Client: The target is a DUF559 domain-containing protein from an uncultured Caudovirales phage.

Target sequence: MKHDYSAAVRLACRALQIPEPTAEYVFALPRKFRADFCWIPQQIILEIEGGTWIQGRHSRGESDHEKYNLAASLGYRVFRTTPQKVGNLALYHLIKGLL

Starting binder: QEDFDEVLGGLSEEHREAVREVLRALRDIIGETGGPNDDEELEKAILKEVRKPHKKARNSPIDKFYSELFKAAVKFLIKIQQ

Modelled complex:
Amino acid sequence: MKHDYSAAVRLACRALQIPEPTAEYVFALPRKFRADFCWIPQQIILEIEGGTWIQGRHSRGESDHEKYNLAASLGYRVFRTTPQKVGNLALYHLIKGLL
Amino acid sequence: QEDFDEVLGGLSEEHREAVREVLRALRDIIGETGGPNDDEELEKAILKEVRKPHKKARNSPIDKFYSELFKAAVKFLIKIQQ
């Protein structure tokens, strides 16, 4: 079963009193790139890297480069974490400073 | 109730407040996702997880204490989703 990390992200947001992001946000139509989480007004994206081995190995690296470059060109700030680090508050403190 | 006060004994008020904040947020998230909402059983489970990092981080600055506390809460959330 695939883990749902949205609860962990929401917990961090509640604990630091920051807005909860939109999950699985599609941006850059018509390319339909999907961000794991996005604070839409601030154009901040959070990606949780390595949800599954197959996703992480299959041409995701190339797609991720294209996605990140396009996000940057559109003004997004992209933060990346891992399932092992999704509970580390340092990330969310950085994001809190940009909201 | 003796469990909460006993577990938190010896902590500064700042550290105690951090525990209360994490517990409150955890309860809210669990309630919203339809997880177990027996407050007494949930509180005991949360306090058990909180006690582990509390012993390791007891004399830590508040930032490190909060980080360890939060990691325990996240582990708990992932565990109950199984």
């Amino acid at each position: 079963m695939k883990h749902d990390y949205s609860a962990a992200v929401r917990l961090a947001c509640r604990a630091l009193q920051i807005p909860e992001p939109t999950a699985e946000y599609v941006f850059a139509l018509p390319r339909k790139f999907r961000a794991d989480f996005c604070w839409i007004p601030q154009q901040i994206i959070l990606e949780i890297e390595g949800g599954t081995w197959i996703q992480g190995r299959h041409s995701r690296g190339e797609s991720d480069h294209e996605k990140y470059n396009l996000a940057a060109s559109l003004g997004y700030r992209v933060f990346r974490t891992t399932p092992q680090k999704v509970g580390n508050l340092a990330l969310y403190h950085l994001i809190k400073g940009l909201l | 109730q003796e469990d909460f006060d006993e577990v938190l004994g010896g902590l500064s008020e700042e550290h105690r407040e951090a525990v209360r904040e994490v517990l409150r947020a955890l309860r809210d998230i669990i309630g919203e996702t339809g997880g177990p909402n027996d407050d007494e059983e949930l509180e005991k489970a949360i306090l058990k997880e909180v006690r582990k990092p509390h012993k390791k981080a007891r004399n830590s600055p508040i930032d490190k204490f909060y980080s360890e506390l939060f990691k325990a809460a996240v582990k708990f959330l992932i565990k109950i989703q199984q």

Consultant: All structures and binding effects here are computed predictions, not laboratory measurements.

Client: How does S67N change affinity for the target?

Consultant: It probably leaves it unchanged. In the binder's fourth helix, S67 only grazes target L89, whereas asparagine hydrogen-bonds to that residue's backbone, to no apparent advantage. The starting binder remains the template, the best design so far.

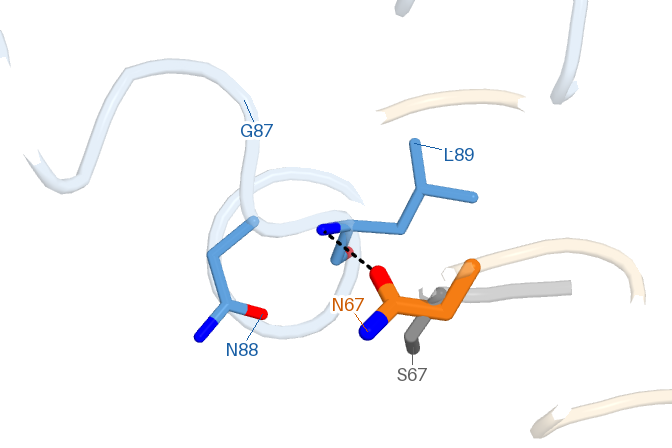
S67N beside target G87, N88 and L89, with the old side chain gray, the new one orange and target residues blue. Dashes in these pictures mark polar contacts in a single prediction; the text counts only contacts that most of the models share.

Client: Is E32R likely to hurt the interaction?

Consultant: Yes, it likely does. E32, in the binder's second helix, forms salt bridges with target R10 and R14. Arginine presumably turns that attraction into repulsion, and no reliable binding pose emerges.

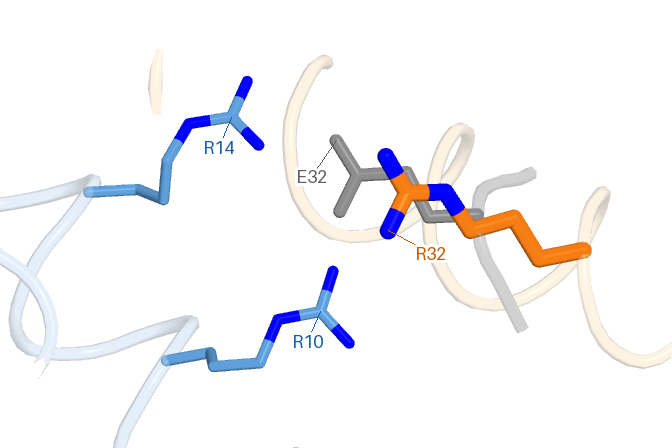
E32R with target R10 and R14.

Client: Any binding benefit from I29Y?

Consultant: None, it's a predicted liability. I29, also in the second helix, nestles against target A7, R10, L11 and R14. With tyrosine the binder's placement becomes uncertain, perhaps because the ring is too bulky there.

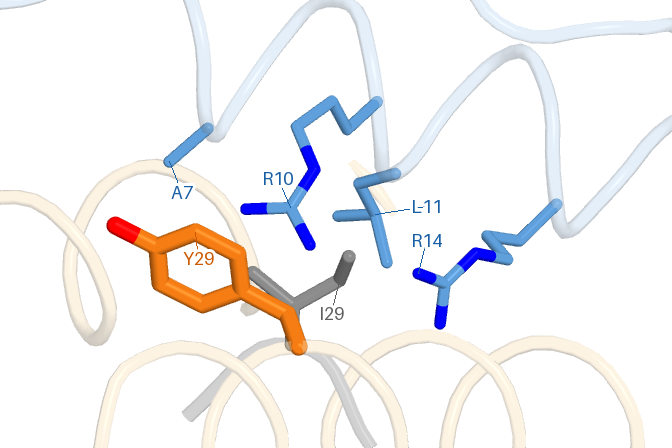
I29Y overlaid on the template's pose, near target A7, R10, L11 and R14.

Client: Would F70A make binding worse or better?

Consultant: Worse, by prediction. From the fourth helix, F70 covers target L11, A12, A15, G87 and L89. Alanine probably leaves too much of this nonpolar patch bare, and the design has no dependable pose.

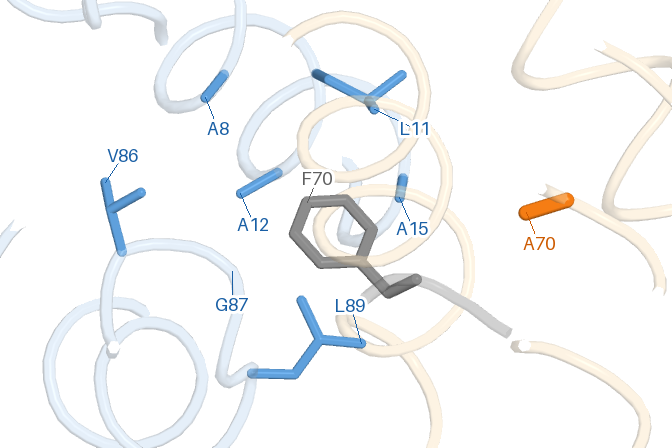
F70A overlaid on the template's pose, near target L11, A12, A15, G87 and L89.

Client: What does Y66F do to affinity?

Consultant: Probably very little. Either ring rests against target A15 and L89 from the fourth helix, so the hydroxyl seems dispensable. The template keeps Y66.

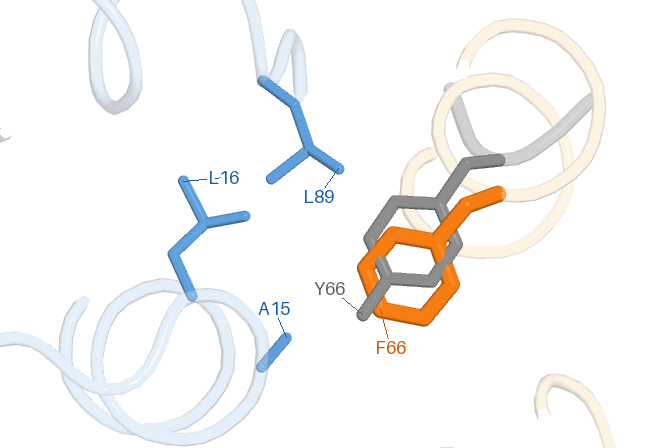
Y66F with target A15, L16 and L89.

Client: Is L26D likely to harm binding?

Consultant: Yes, it's expected to. L26 in the second helix lies against target L11. Aspartate yields no convincing pose, plausibly because burying a charge against leucine is costly.

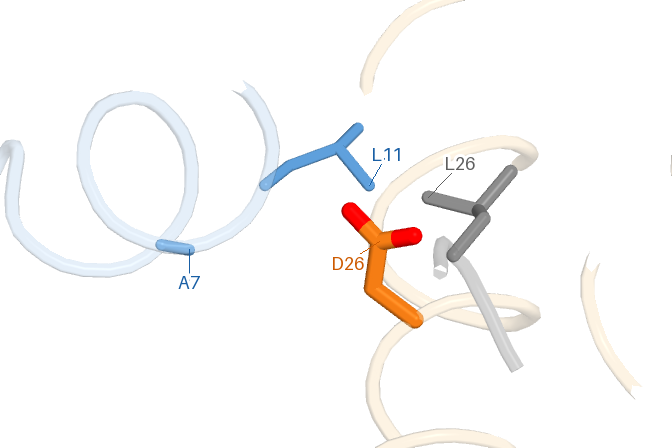
L26D with target A7 and L11.

Client: Any benefit from L26T/F70Y/I78W?

Consultant: No, predicted binding suffers. Threonine shortens the side chain facing target L11, tyrosine brings a hydroxyl to F70's nonpolar patch, and tryptophan adds bulk where the fourth helix skims target H3 and Y5. The pose becomes unreliable, but no single edit can be blamed.

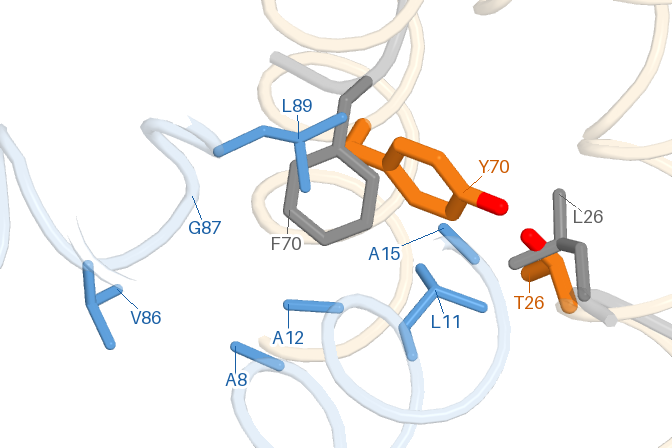
F70Y and L26T with target residues including L11, A12, A15 and L89.

Client: Hypothetically, would E32M bind worse or better?

Consultant: Worse, the prediction says, with no settled pose. Methionine cannot form salt bridges with target R10 and R14. Since a neutral side chain also fares poorly, the negative charge itself appears to matter.

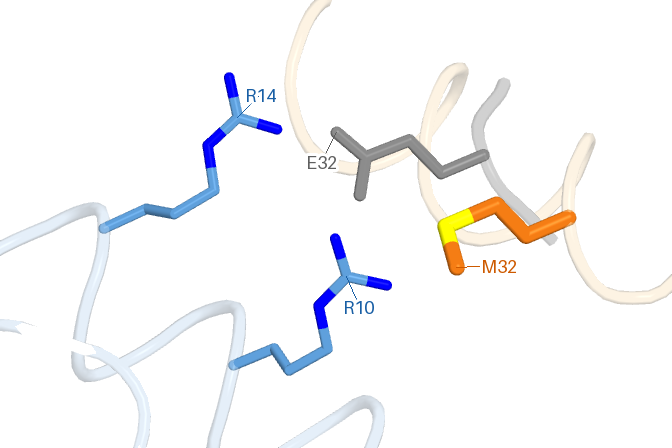
E32M with target R10 and R14.

Client: How does I78L change affinity?

Consultant: It probably raises it. Isoleucine only brushes target H3 and Y5, while leucine packs against Y5. Branching farther from the backbone may help it reach the ring. This design becomes the template.

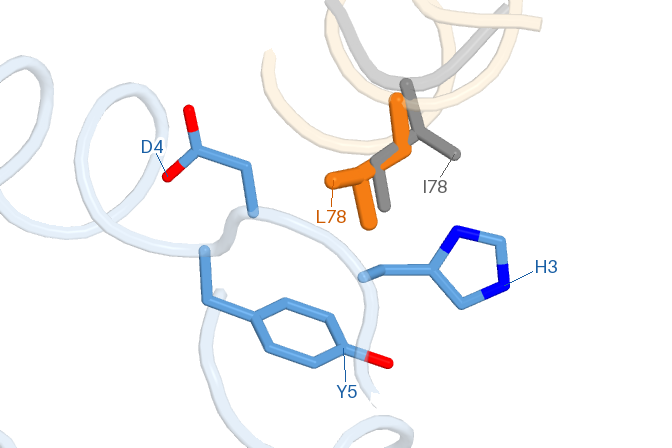
I78L with target H3, D4 and Y5.

Client: Is A18F/V50A/I80Q likely to hurt the interaction?

Consultant: No, it's predicted to help. In the second helix, F18 meets target A15, where alanine has no lasting contact. Positions 50 and 80, in the third and fourth helices, have none before or after. Elsewhere, binder loop residue I62 settles onto target L89, A90 and H93, while binder Y66 leaves L89. The added nonpolar packing may explain the gain, though credit can't be divided among the edits. All three enter the template.

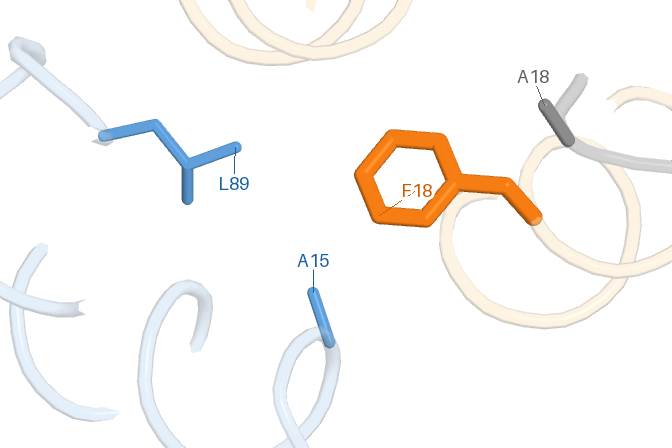
A18F with target A15 and L89.

Client: Any binding benefit from E32D/F70L?

Consultant: None, it's a large predicted liability, without a trustworthy pose. Aspartate keeps the charge but may fall short of target R10 and R14. Leucine replaces a ring that now touches target L11, A12, G87, L89 and Y92. Either edit could be responsible.

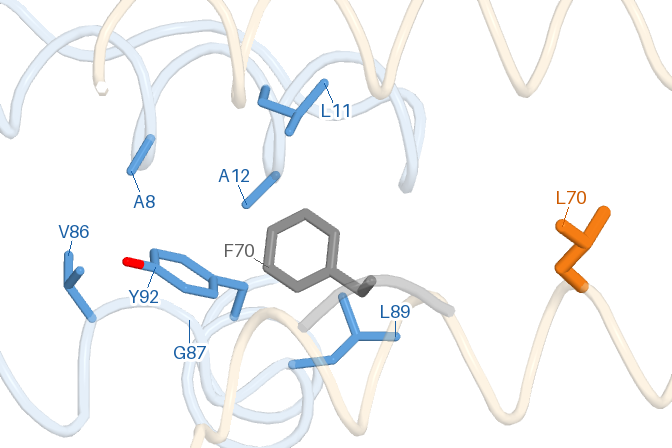
F70L overlaid on the template's pose, near target L11, A12, G87, L89 and Y92.

Client: Would I62M make binding worse or better?

Consultant: Much worse, as modelled. I62 fits against target L89, A90 and H93, and methionine leaves the pose unresolved. Both are hydrophobic, so the loop may depend on isoleucine's compact, branched shape.

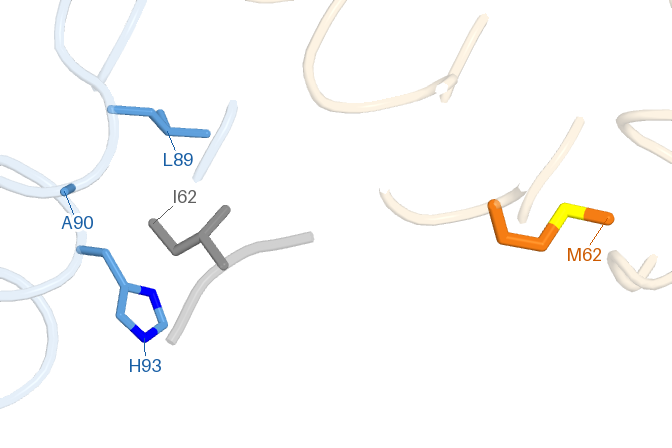
I62M overlaid on the template's pose, near target L89, A90 and H93.

Client: How does L26I/D28F/E32Q affect affinity?

Consultant: It probably lowers it sharply, and no credible pose is found. These second-helix edits reshape the contact with target L11, put a ring where D28 skims target R14, and remove the charge paired with target R10 and R14. Losing that charge fits the E32M result, but the others may contribute.

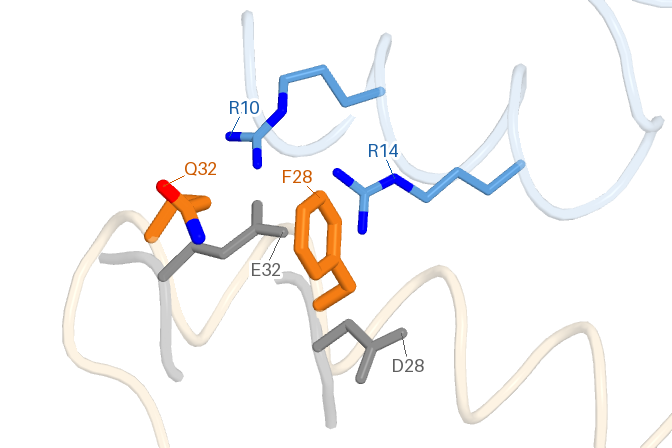
E32Q and D28F overlaid on the template's pose, near target R10 and R14.

Client: Is E21R likely to harm the interaction?

Consultant: No, predicted binding improves. E21 in the second helix hardly reaches target Q17. Arginine lies along target A15 and Q17 and hydrogen-bonds to A15's backbone. Its length and hydrogen-bond donors probably suit the exposed carbonyls at the end of that target helix. R21 joins the template.

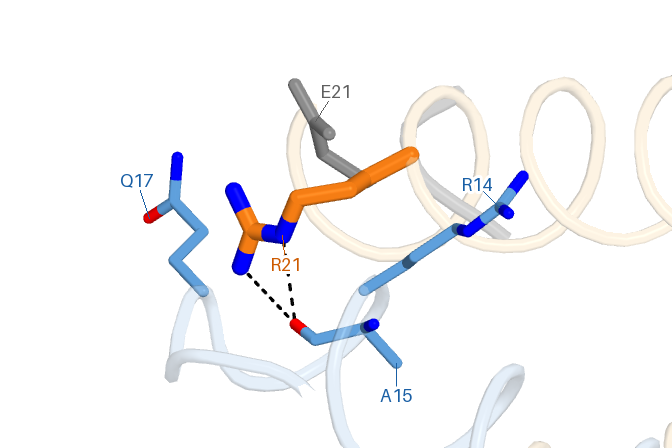
E21R with target R14, A15 and Q17.

Client: Any benefit from D28Q/I29D/P61Q?

Consultant: No, a large loss is predicted, with no clear pose. D28 and the loop's P61 only graze target R14 and H93, respectively. I29D is the likeliest cause, since it trades hydrophobic packing against target A7, R10, L11 and R14 for a charge, but it isn't isolated here.

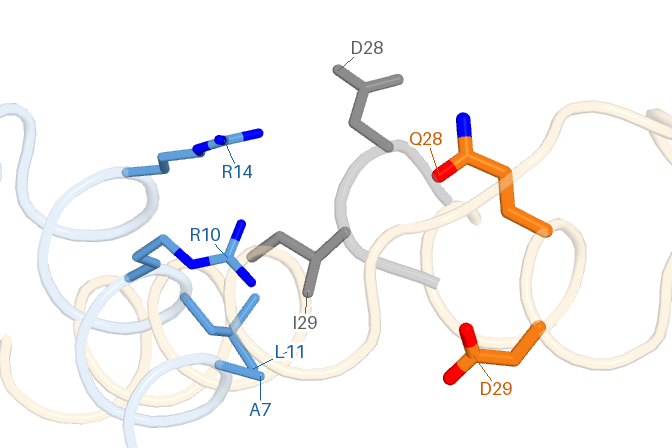
I29D and D28Q overlaid on the template's pose, near target A7, R10, L11 and R14.

Client: Hypothetically, would F70I bind worse or better?

Consultant: Worse, in the prediction. Isoleucine keeps target G87 and L89 but gives up L11, A12 and Y92. Binder I62 also loses target A90 and H93, and binder V74 loses target G87, suggesting that the edit disturbs the surrounding fit.

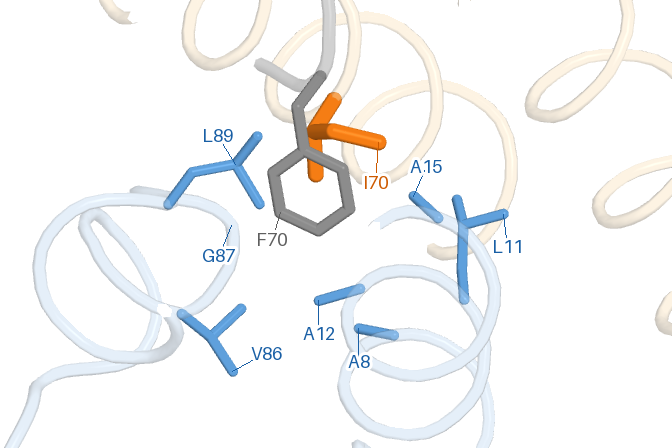
F70I with target residues including L11, A12, G87 and L89.

Client: How does F70V/Q81L change affinity?

Consultant: It probably raises it. Of the ring's partners, valine retains only target A12 and L89. At the end of the fourth helix, Q81 touches target D4 and hydrogen-bonds to its backbone, whereas leucine merely brushes target A7. Binder R21 also stops packing against target A15, though their hydrogen bond remains. These thinner contacts don't explain the gain, and neither edit can be credited alone. Both enter the template.

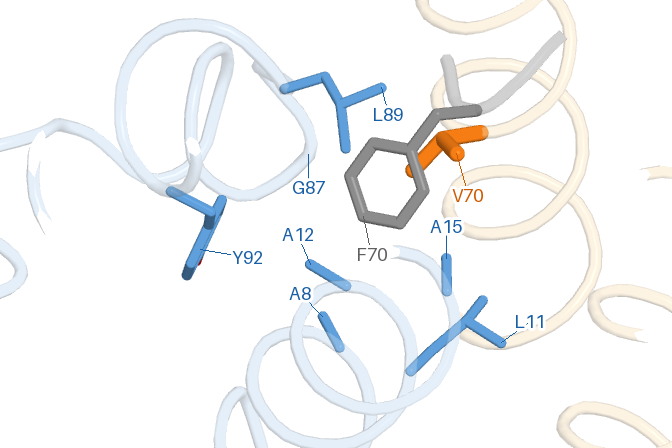
F70V with target residues including L11, A12, G87, L89 and Y92.

Client: Which design is best overall?

Consultant: That last one, carrying A18F/E21R/V50A/I62's unchanged loop position alongside F70V/I78L/I80Q/Q81L. It is predicted to bind far better than the starting binder, with a confidently modelled interface.

Final binder: QEDFDEVLGGLSEEHREFVRRVLRALRDIIGETGGPNDDEELEKAILKEARKPHKKARNSPIDKFYSELVKAAVKFLLKQLQ

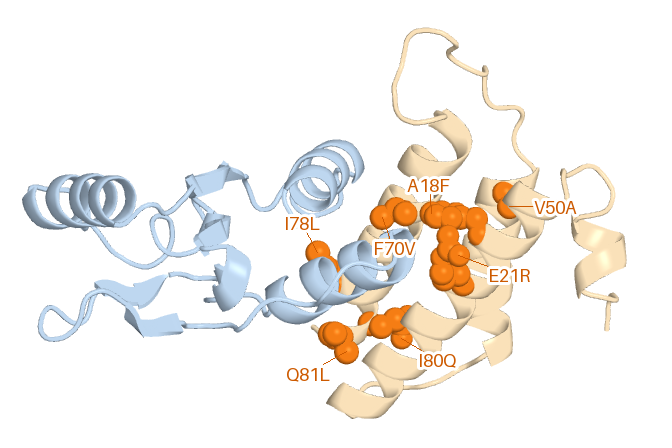
The final complex, with the target pale blue, the binder pale orange and side chains that differ from the start as orange spheres.

Client: What does this target want from a binder?

Consultant: The predictions favor a hydrophobic face along the target helix bearing A7, A8, L11, A12 and A15. Binder L26, I29, V74 and L77 surround target L11, while F18 covers target A15 and L78 reaches target Y5 and A8. In the binder's loop, isoleucine at 62 suits target L89, A90 and H93.

At the edges, they favor glutamate at binder position 32 for target R10 and R14, and arginine at 21 for the backbone of target A15. Binder position 70 appears to need a nonpolar side chain, but size alone is no guide: phenylalanine beats alanine and isoleucine, yet valine with Q81L does best.

The predictions argue against removing or reversing the binder's charge at 32, aspartate at 26, a bulky ring or probably a charge at 29, and methionine at 62.